# Residue swaps in a nanobody designed against a protein adenylyltransferase

The starting design was a 113-residue nanobody (VHH), modelled against a helical face of a protein adenylyltransferase and the neighbouring strand and loops. All structures and outcomes here were computed, and none was measured. Residues are numbered sequentially along each chain, without an antibody numbering scheme.

Target sequence: MNADILRERRDDILKVAARHKARNVRVFGSVARGEAGPRSDIDLVVRMEPDATLFDLIALERDLQEMLGQKVQVISEAGLKSWARDRILDEAVSF

Starting design: DVQLVESGGGLVQPGGSLRLSCAASESLSSINTLAWYRQGPGEQRELVAVINAAGYTGYADSVKGRFTISRDNAKNMVYLLMSNLRPEDTAVYYCNRGSREPWGQGTQVTVSS

The predicted pose of the binder on its target:
């Protein structure tokens, strides 16, 4: 998966995210750096709505994996330890 | 890829307790989300408990108040403490980093009198 294919599916991704109470979807990791290979994971960081649960996050991850046909990791901003947060949020880009 | 190996299952009477363990091949500090799933005979695998790197947890309604997920990053271990076990909790239990292939062999829990 590369950034162009991800952008092509942007509206669908955002609809799935909203269904699972997730906003502000951004990509980080190898896709964000333009270094993604054919087997690279898709790494997404999201902001979960206040009433969302960790089950929502897992369900979102599962649904995106099914839709995109590729391994997807979804993490919430609130679920990051402070030292990792700066690295990930500095790298993260909208698509 | 991170390998996760489940252990600690067994035969227990209703009302009993077990602690499941999940050993990770890499540092848990690099793994944000860890989950326990279970699969009963002829059933689909279902999410039971989740814990993230910040220590927040979530549980399926069927196990709330009876199961506790925890992680020990220093030991590279994830645990599922199961209390007040019921026959309906009989399943193979799996540990996973989210919901990703490959799945481990799992550990069998059987609750029977």
């Amino acid at each position: 998966m590369n950034a162009d294919i991800l952008r092509e599916r942007r509206d669908d991704i955002l609809k799935v995210a909203a269904r699972h109470k997730a906003r502000n979807v951004r990509v980080f990791g190898s896709v964000a750096r333009g270094e993604a290979g054919p087997r690279s994971d898709i790494d997404l960081v999201v902001r979960m709505e206040p009433d969302a649960t960790l089950f929502d996050l897992i369900a979102l991850e599962r649904d995106l994996q099914e839709m995109l046909g590729q391994k997807v990791q979804v993490i919430s901003e609130a679920g990051l330890k402070s030292w990792a947060r700066d690295r990930i949020l500095d790298e993260a880009v909208s698509f | 890829d991170v390998q996760l190996v489940e252990s600690g299952g067994g035969l227990v009477q209703p009302g009993g307790s077990l602690r499941l363990s999940c050993a990770a091949s890499e540092s848990l500090s690099s793994i944000n989300t860890l989950a326990w799933y279970r699969q009963g005979p002829g059933e689909q695998r279902e999410l039971v408990a989740v814990i993230n790197a910040a220590g927040y947890t979530g549980y399926a309604d069927s196990v709330k108040g009876r199961f506790t997920i925890s992680r020990d990053n220093a030991k590279n271990m994830v645990y599922l403490l199961m209390s007040n076990l019921r026959p309906e909790d009989t399943a193979v239990y799996y540990c996973n980093r989210g919901s990703r292939e490959p799945w481990g062999q799992g550990t069998q829990v059987t609750v029977s009198s």

The binder's framework residues Leu47 and Ala60, with Val50 and Asn52 of CDR2, covered a hydrophobic patch formed by target Leu54, Phe55 and Ile58. Binder Asn32 in CDR1 rested against target Ile75, and binder Ala54 against target Gly79.

CDR3 met a more polar surface. Its Ser99 made backbone hydrogen bonds to target Glu61 and Gln65, its Arg100 paired with target Asp41 and lay against target Lys71, and its Glu101 made a backbone hydrogen bond to that lysine. Binder Asp1 formed a salt bridge with the same lysine.

## Step 1: A53D/R97T

The double swap A53D/R97T came out behind the starting design in the prediction. Binder Ala53 had grazed target Gly79 and Lys81, and binder Arg97 had grazed target Glu61 and Gln73, but neither replacement held a steady contact. The pose shifted, bringing binder Tyr37 against target Arg62 and binder Leu47 against target Ala59. Meanwhile, binder Asn32 and Ala54 lost their packing and Arg100 its salt bridge. These losses may have outweighed the gains, although neither swap could be singled out.

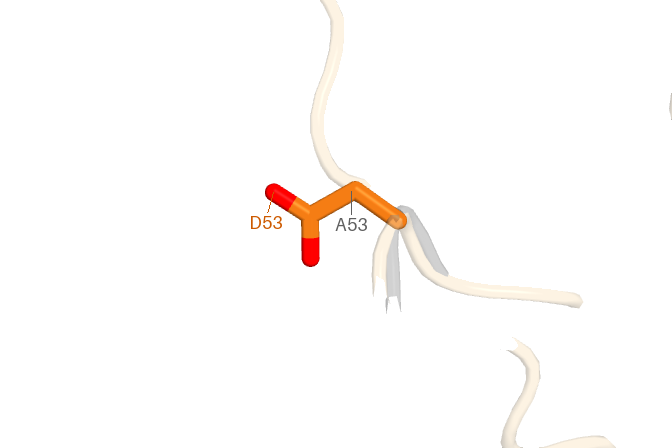
A53D with the old binder laid onto the new pose, the old side chain gray and the new one orange; target residues, blue in close-ups, are too distant to be drawn here. Only one of the repeated predictions is pictured each time, with dashes for its possible hydrogen bonds; the text goes by what most predictions agree on, which may be fewer bonds.

## Step 2: G98M

Predicted binding was far weaker with G98M. Gly98 in CDR3 had lightly touched target Ile58 and Glu61, and with methionine there the binder could not be placed reliably. A long side chain probably lacked room between the loop and the target helix.

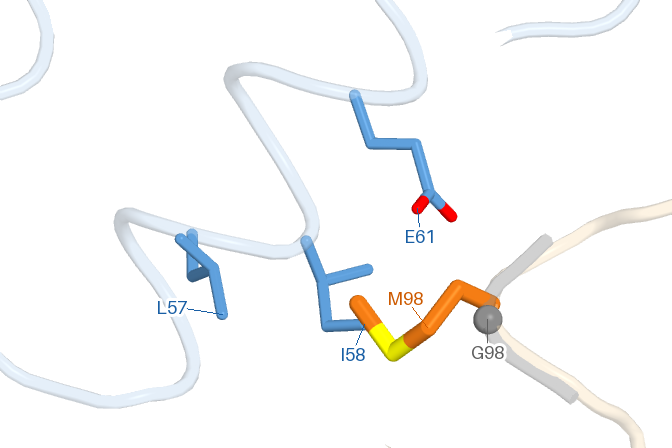
G98M laid onto the earlier pose, with target Leu57, Ile58 and Glu61.

## Step 3: N52K

The calculation strongly disfavored N52K. Binder Asn52 had rested against target Leu54, whereas the lysine variant had no dependable pose. A longer, charged side chain may have been hard to accommodate at the edge of the hydrophobic patch.

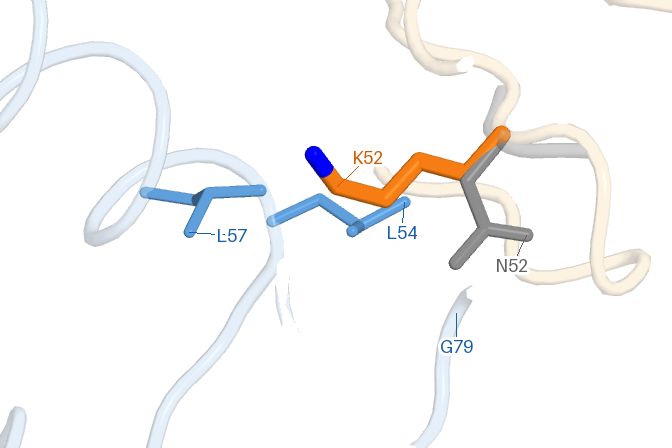
N52K laid onto the earlier pose, with target Leu54, Leu57 and Gly79.

## Step 4: R100F

R100F left predicted binding about the same and was not kept. Binder Arg100 had formed a salt bridge with target Asp41. Phenylalanine gave that up, stayed against target Lys71 and added packing with target Glu61 and Gln65. The added contact may have offset the lost charge pair, which appeared dispensable.

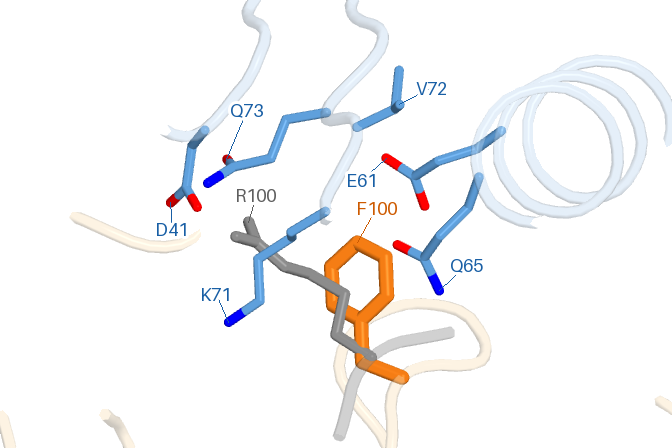
R100F with target Asp41, Glu61, Gln65 and Lys71.

## Step 5: G98Y

G98Y was far inferior by the score. The light contact of binder Gly98 with target Ile58 and Glu61 gave way to an uncertain placement of the whole nanobody. An aromatic ring thus fared like the flexible methionine, again suggesting a shortage of space.

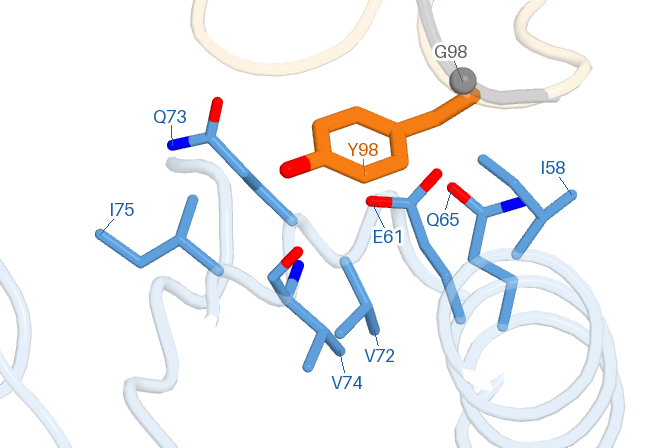
G98Y laid onto the earlier pose, with target Ile58, Glu61, Gln65 and Val72 to Ile75.

## Step 6: S99P

S99P was computed to be highly unfavorable. Binder Ser99 had made backbone hydrogen bonds to target Glu61 and Gln65, and the variant yielded no trustworthy pose. Proline lacks an amide hydrogen and restricts the backbone, either of which could have disrupted this arrangement.

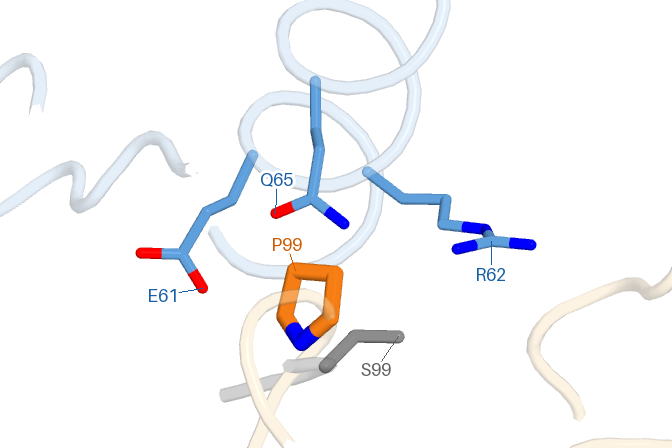
S99P with target Glu61, Arg62 and Gln65.

## Step 7: S29F

S29F came out ahead in the prediction, and this variant replaced the start as the working design. Neither serine nor phenylalanine at this CDR1 position held a steady contact with the target, so the contacts did not explain the gain.

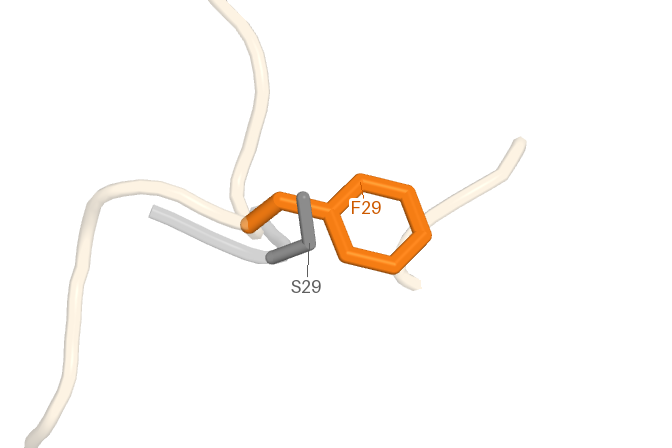
S29F, with no target residue near enough to be drawn.

## Step 8: G98T

The calculation disfavored G98T relative to the working design. Where glycine had only brushed the helix, binder Thr98 packed against target Ile58 and hydrogen-bonded to target Glu61. However, binder Ser99 lost its backbone hydrogen bond to target Gln65. Even a modest side chain seemed to disturb the loop at a cost greater than its own contacts repaid.

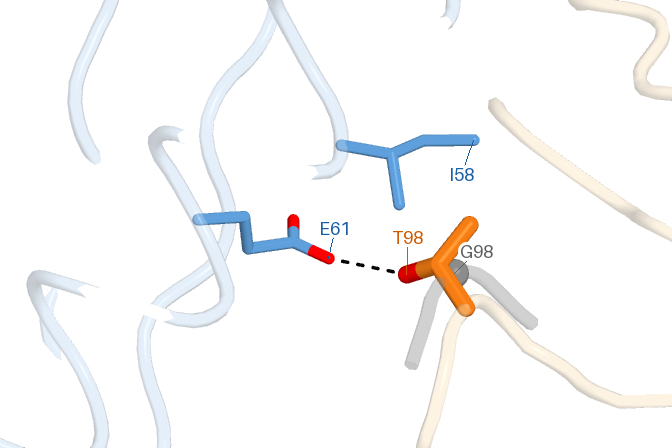
G98T with target Ile58 and Glu61.

## Step 9: S99N

With S99N, predicted binding was weaker. Binder Asn99 kept the backbone hydrogen bond that serine had made to target Gln65 and added packing against target Arg62. These contacts offered no clear reason for the decline.

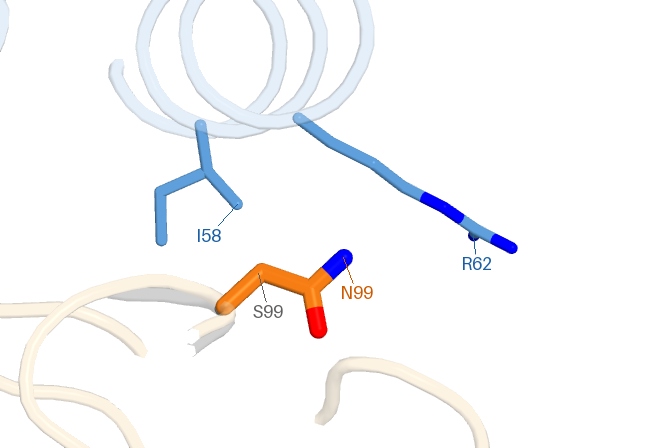
S99N with target Ile58 and Arg62.

## Step 10: Y59S/G98P

Y59S/G98P came out far behind in the prediction. Binder position 59 only grazed target Phe55, whether as tyrosine or serine. Binder Pro98 packed against target Ile58 but lacked glycine's slight contact with target Glu61. A distorted CDR3 would fit the other results at position 98, but a cost from removing the tyrosine could not be excluded.

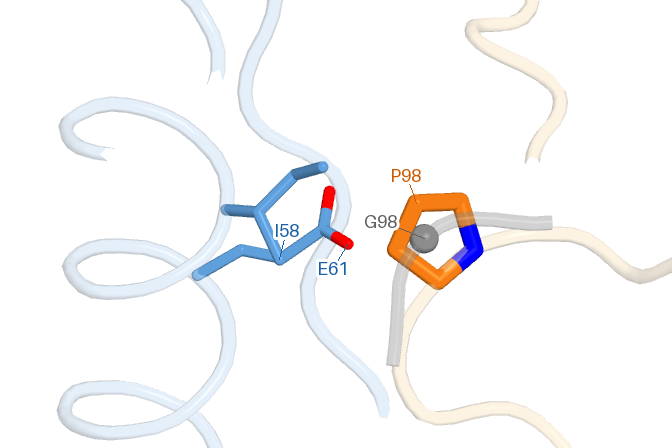
G98P with target Ile58 and Glu61.

## Step 11: I51F/A54H

By the score, I51F/A54H was far inferior. In CDR2, Ile51 had been in marginal contact with target Leu54, and Ala54 had sat against target Gly79. With both enlarged, no reliable pose emerged. One or both may have prevented CDR2 from approaching the target closely.

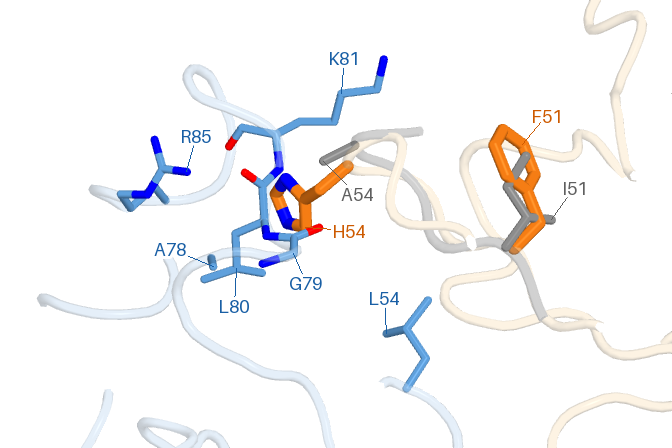
I51F/A54H laid onto the earlier pose, with target Leu54, Ala78 to Lys81 and Arg85.

## Step 12: T33L

T33L came out about level in the prediction and was not carried forward. Thr33 in CDR1 had packed against target Ile58, and leucine packed against target Leu57 instead. Trading one hydrophobic neighbour for another apparently made little difference.

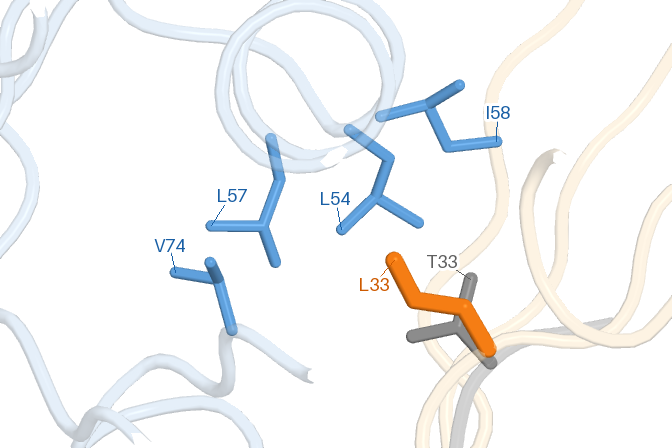
T33L with target Leu54, Leu57, Ile58 and Val74.

## Step 13: A53K

Predicted binding became much weaker with A53K. Binder Ala53 had just reached target Gly79 and Lys81, and the variant could not be positioned with confidence. Crowding against this target loop, or repulsion from its Lys81, may have been responsible.

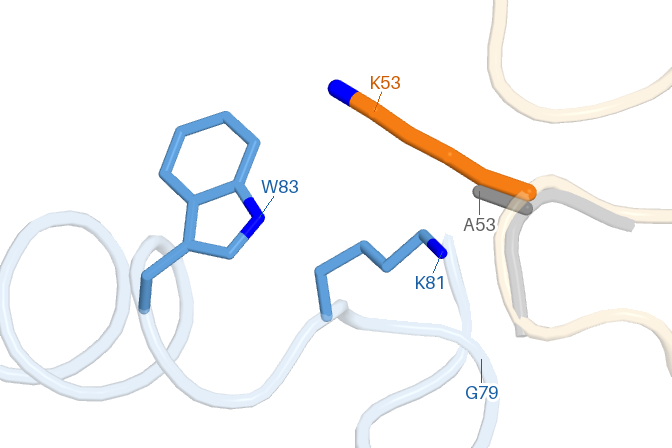
A53K laid onto the earlier pose, with target Gly79, Lys81 and Trp83.

## Step 14: N52L

N52L was strongly disfavored by the calculation. In the working design, binder Asn52 touched both target Leu54 and Gly79, but leucine retained only the former contact. Since lysine had also fared poorly, asparagine's compact, neutral, polar side chain may have particularly suited this junction of helix and loop.

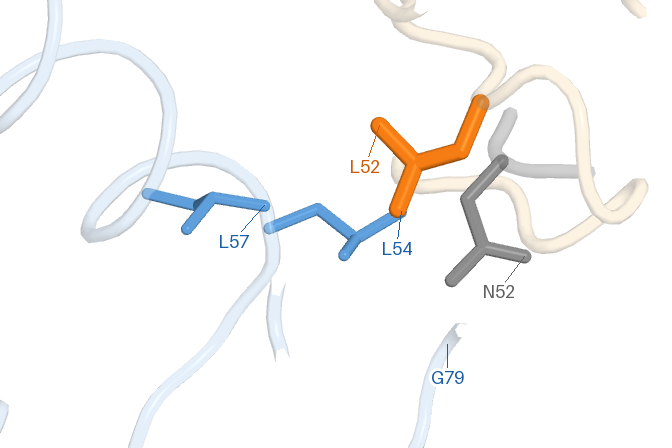
N52L with target Leu54, Leu57 and Gly79.

## Step 15: G58S

G58S was computed to be favorable and joined S29F in the working design. Gly58 in CDR2 had scarcely reached target Leu54 and Phe55. Serine packed against both and hydrogen-bonded to the backbone of target Leu54. Its small side chain probably filled a gap beside the hydrophobic patch while supplying a partner for a polar backbone group.

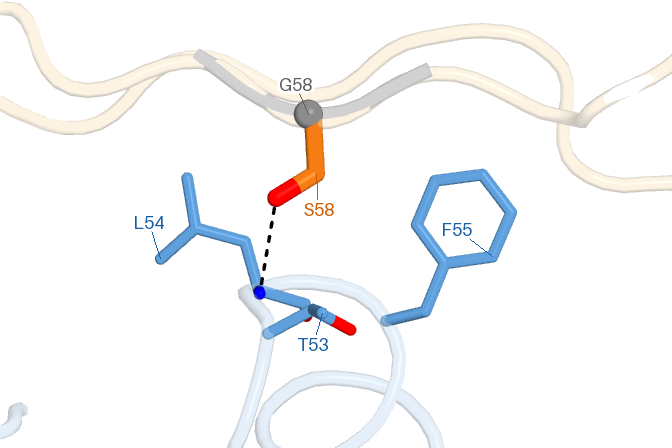
G58S with target Thr53, Leu54 and Phe55.

## Step 16: F29S

The reversion F29S was roughly equivalent by the score, so the working design kept Phe29. By this stage, binder Phe29 lay against target Trp83, whereas serine made no steady contact. Losing the aromatic contact cost little, which left the value of phenylalanine uncertain once Ser58 was present.

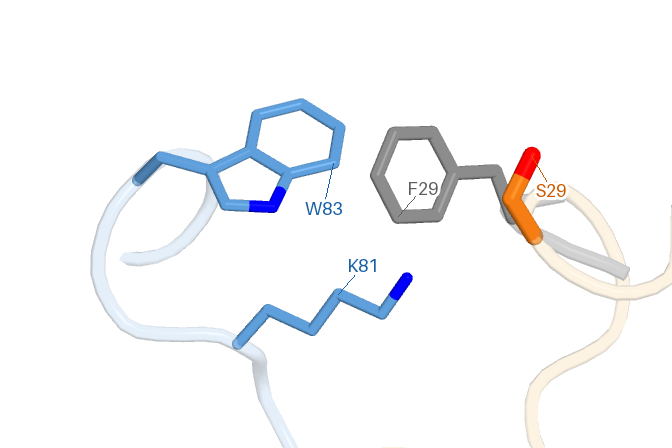
F29S with target Lys81 and Trp83.

## Step 17: N52P/S99R

N52P/S99R was computed to be very unfavorable. Binder Asn52 had packed against target Leu54, while binder Ser99 had hydrogen-bonded to target Arg62 and, through the backbone, to target Gln65. The variant had no convincing pose. Both positions had been sensitive to single swaps, so either a constrained CDR2 or an arginine beside target Arg62 could have contributed.

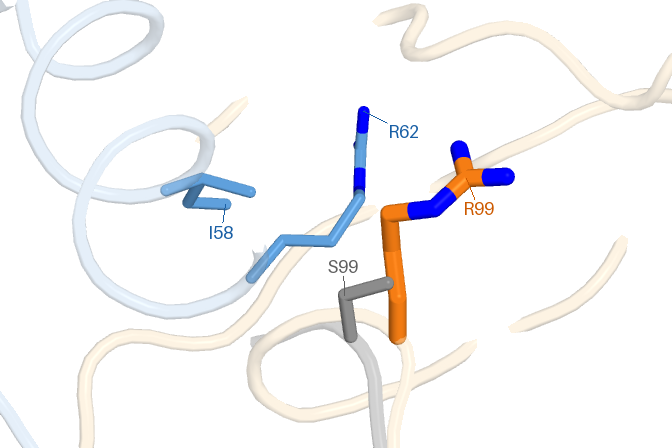
S99R laid onto the earlier pose, with target Ile58 and Arg62.

## Step 18: T33R

T33R was inferior to the working design by the score. Binder Thr33 had by now only skimmed target Leu57, Ile58 and Val74. Arginine formed a salt bridge with target Glu61 and a hydrogen bond to the backbone of target Val74. However, binder Ser99 lost its backbone bond to target Gln65, and binder Arg100 its salt bridge with target Asp41. The new contacts apparently came at the expense of CDR3.

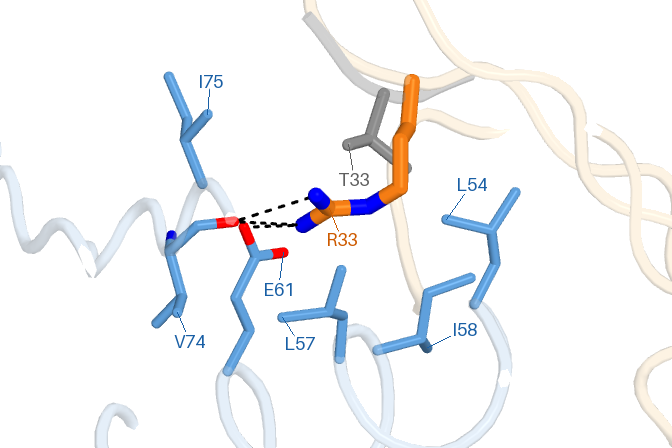
T33R with target Leu57, Ile58, Glu61 and Val74.

## Step 19: S30G/R100K

The calculation favored S30G/R100K, and both swaps were kept. Binder position 30 had no steady target contact before or after. Binder Arg100 had paired with target Asp41, whereas Lys100 paired with target Glu61. It also stayed against target Lys71, packed against target Gln73 and hydrogen-bonded to the backbone of target Val72. Binder Arg97 took over the salt bridge with target Asp41. Engaging both acidic residues plausibly helped, although the effects of the two swaps were not separated.

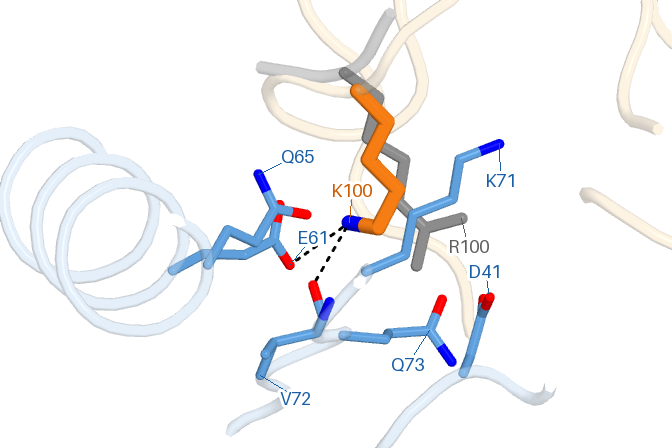
R100K with target Asp41, Glu61 and Lys71 to Gln73.

## The design with S29F/S30G/G58S/R100K

The best design overall carried S29F/S30G/G58S/R100K. Its predicted binding was far stronger than that of the start, and its interface was modelled with confidence.

Final design: DVQLVESGGGLVQPGGSLRLSCAASESLFGINTLAWYRQGPGEQRELVAVINAAGYTSYADSVKGRFTISRDNAKNMVYLLMSNLRPEDTAVYYCNRGSKEPWGQGTQVTVSS

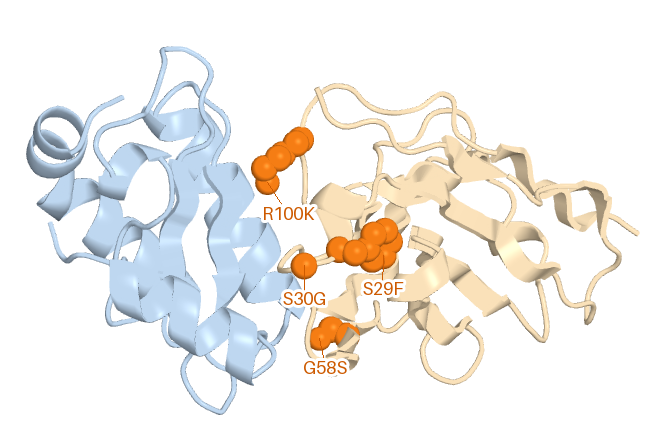
The whole final complex, with the target pale blue, the binder pale orange and the side chains that differ from the start as orange spheres.

## What the predictions favored

The favored interface covered target Leu54, Phe55 and Ile58 with nonpolar binder residues Leu47, Val50 and Ala60. Binder Ile31 packed against target Phe28, Leu80 and Ile88, and binder Asn32 and Glu101 hydrogen-bonded to target Gln73 and Lys71, respectively. None of these binder positions was varied.

In CDR2, the predictions favored a small hydrogen-bonding serine at 58, asparagine at 52, and alanines at 53 and 54, whose backbones bonded to that of target Gly79. In CDR3, they favored glycine at 98 and serine at 99 against the target helix, flanked by positive side chains at 97 and 100 for target Asp41 and Glu61. Support for binder Phe29 was mixed, and Gly30 was never tested alone.

The predictions argued against any side chain tried at binder position 98, proline or asparagine at 99, lysine or leucine at 52, and lysine at 53. They also disfavored new contacts gained at the cost of existing CDR3 bonds, as with G98T and T33R.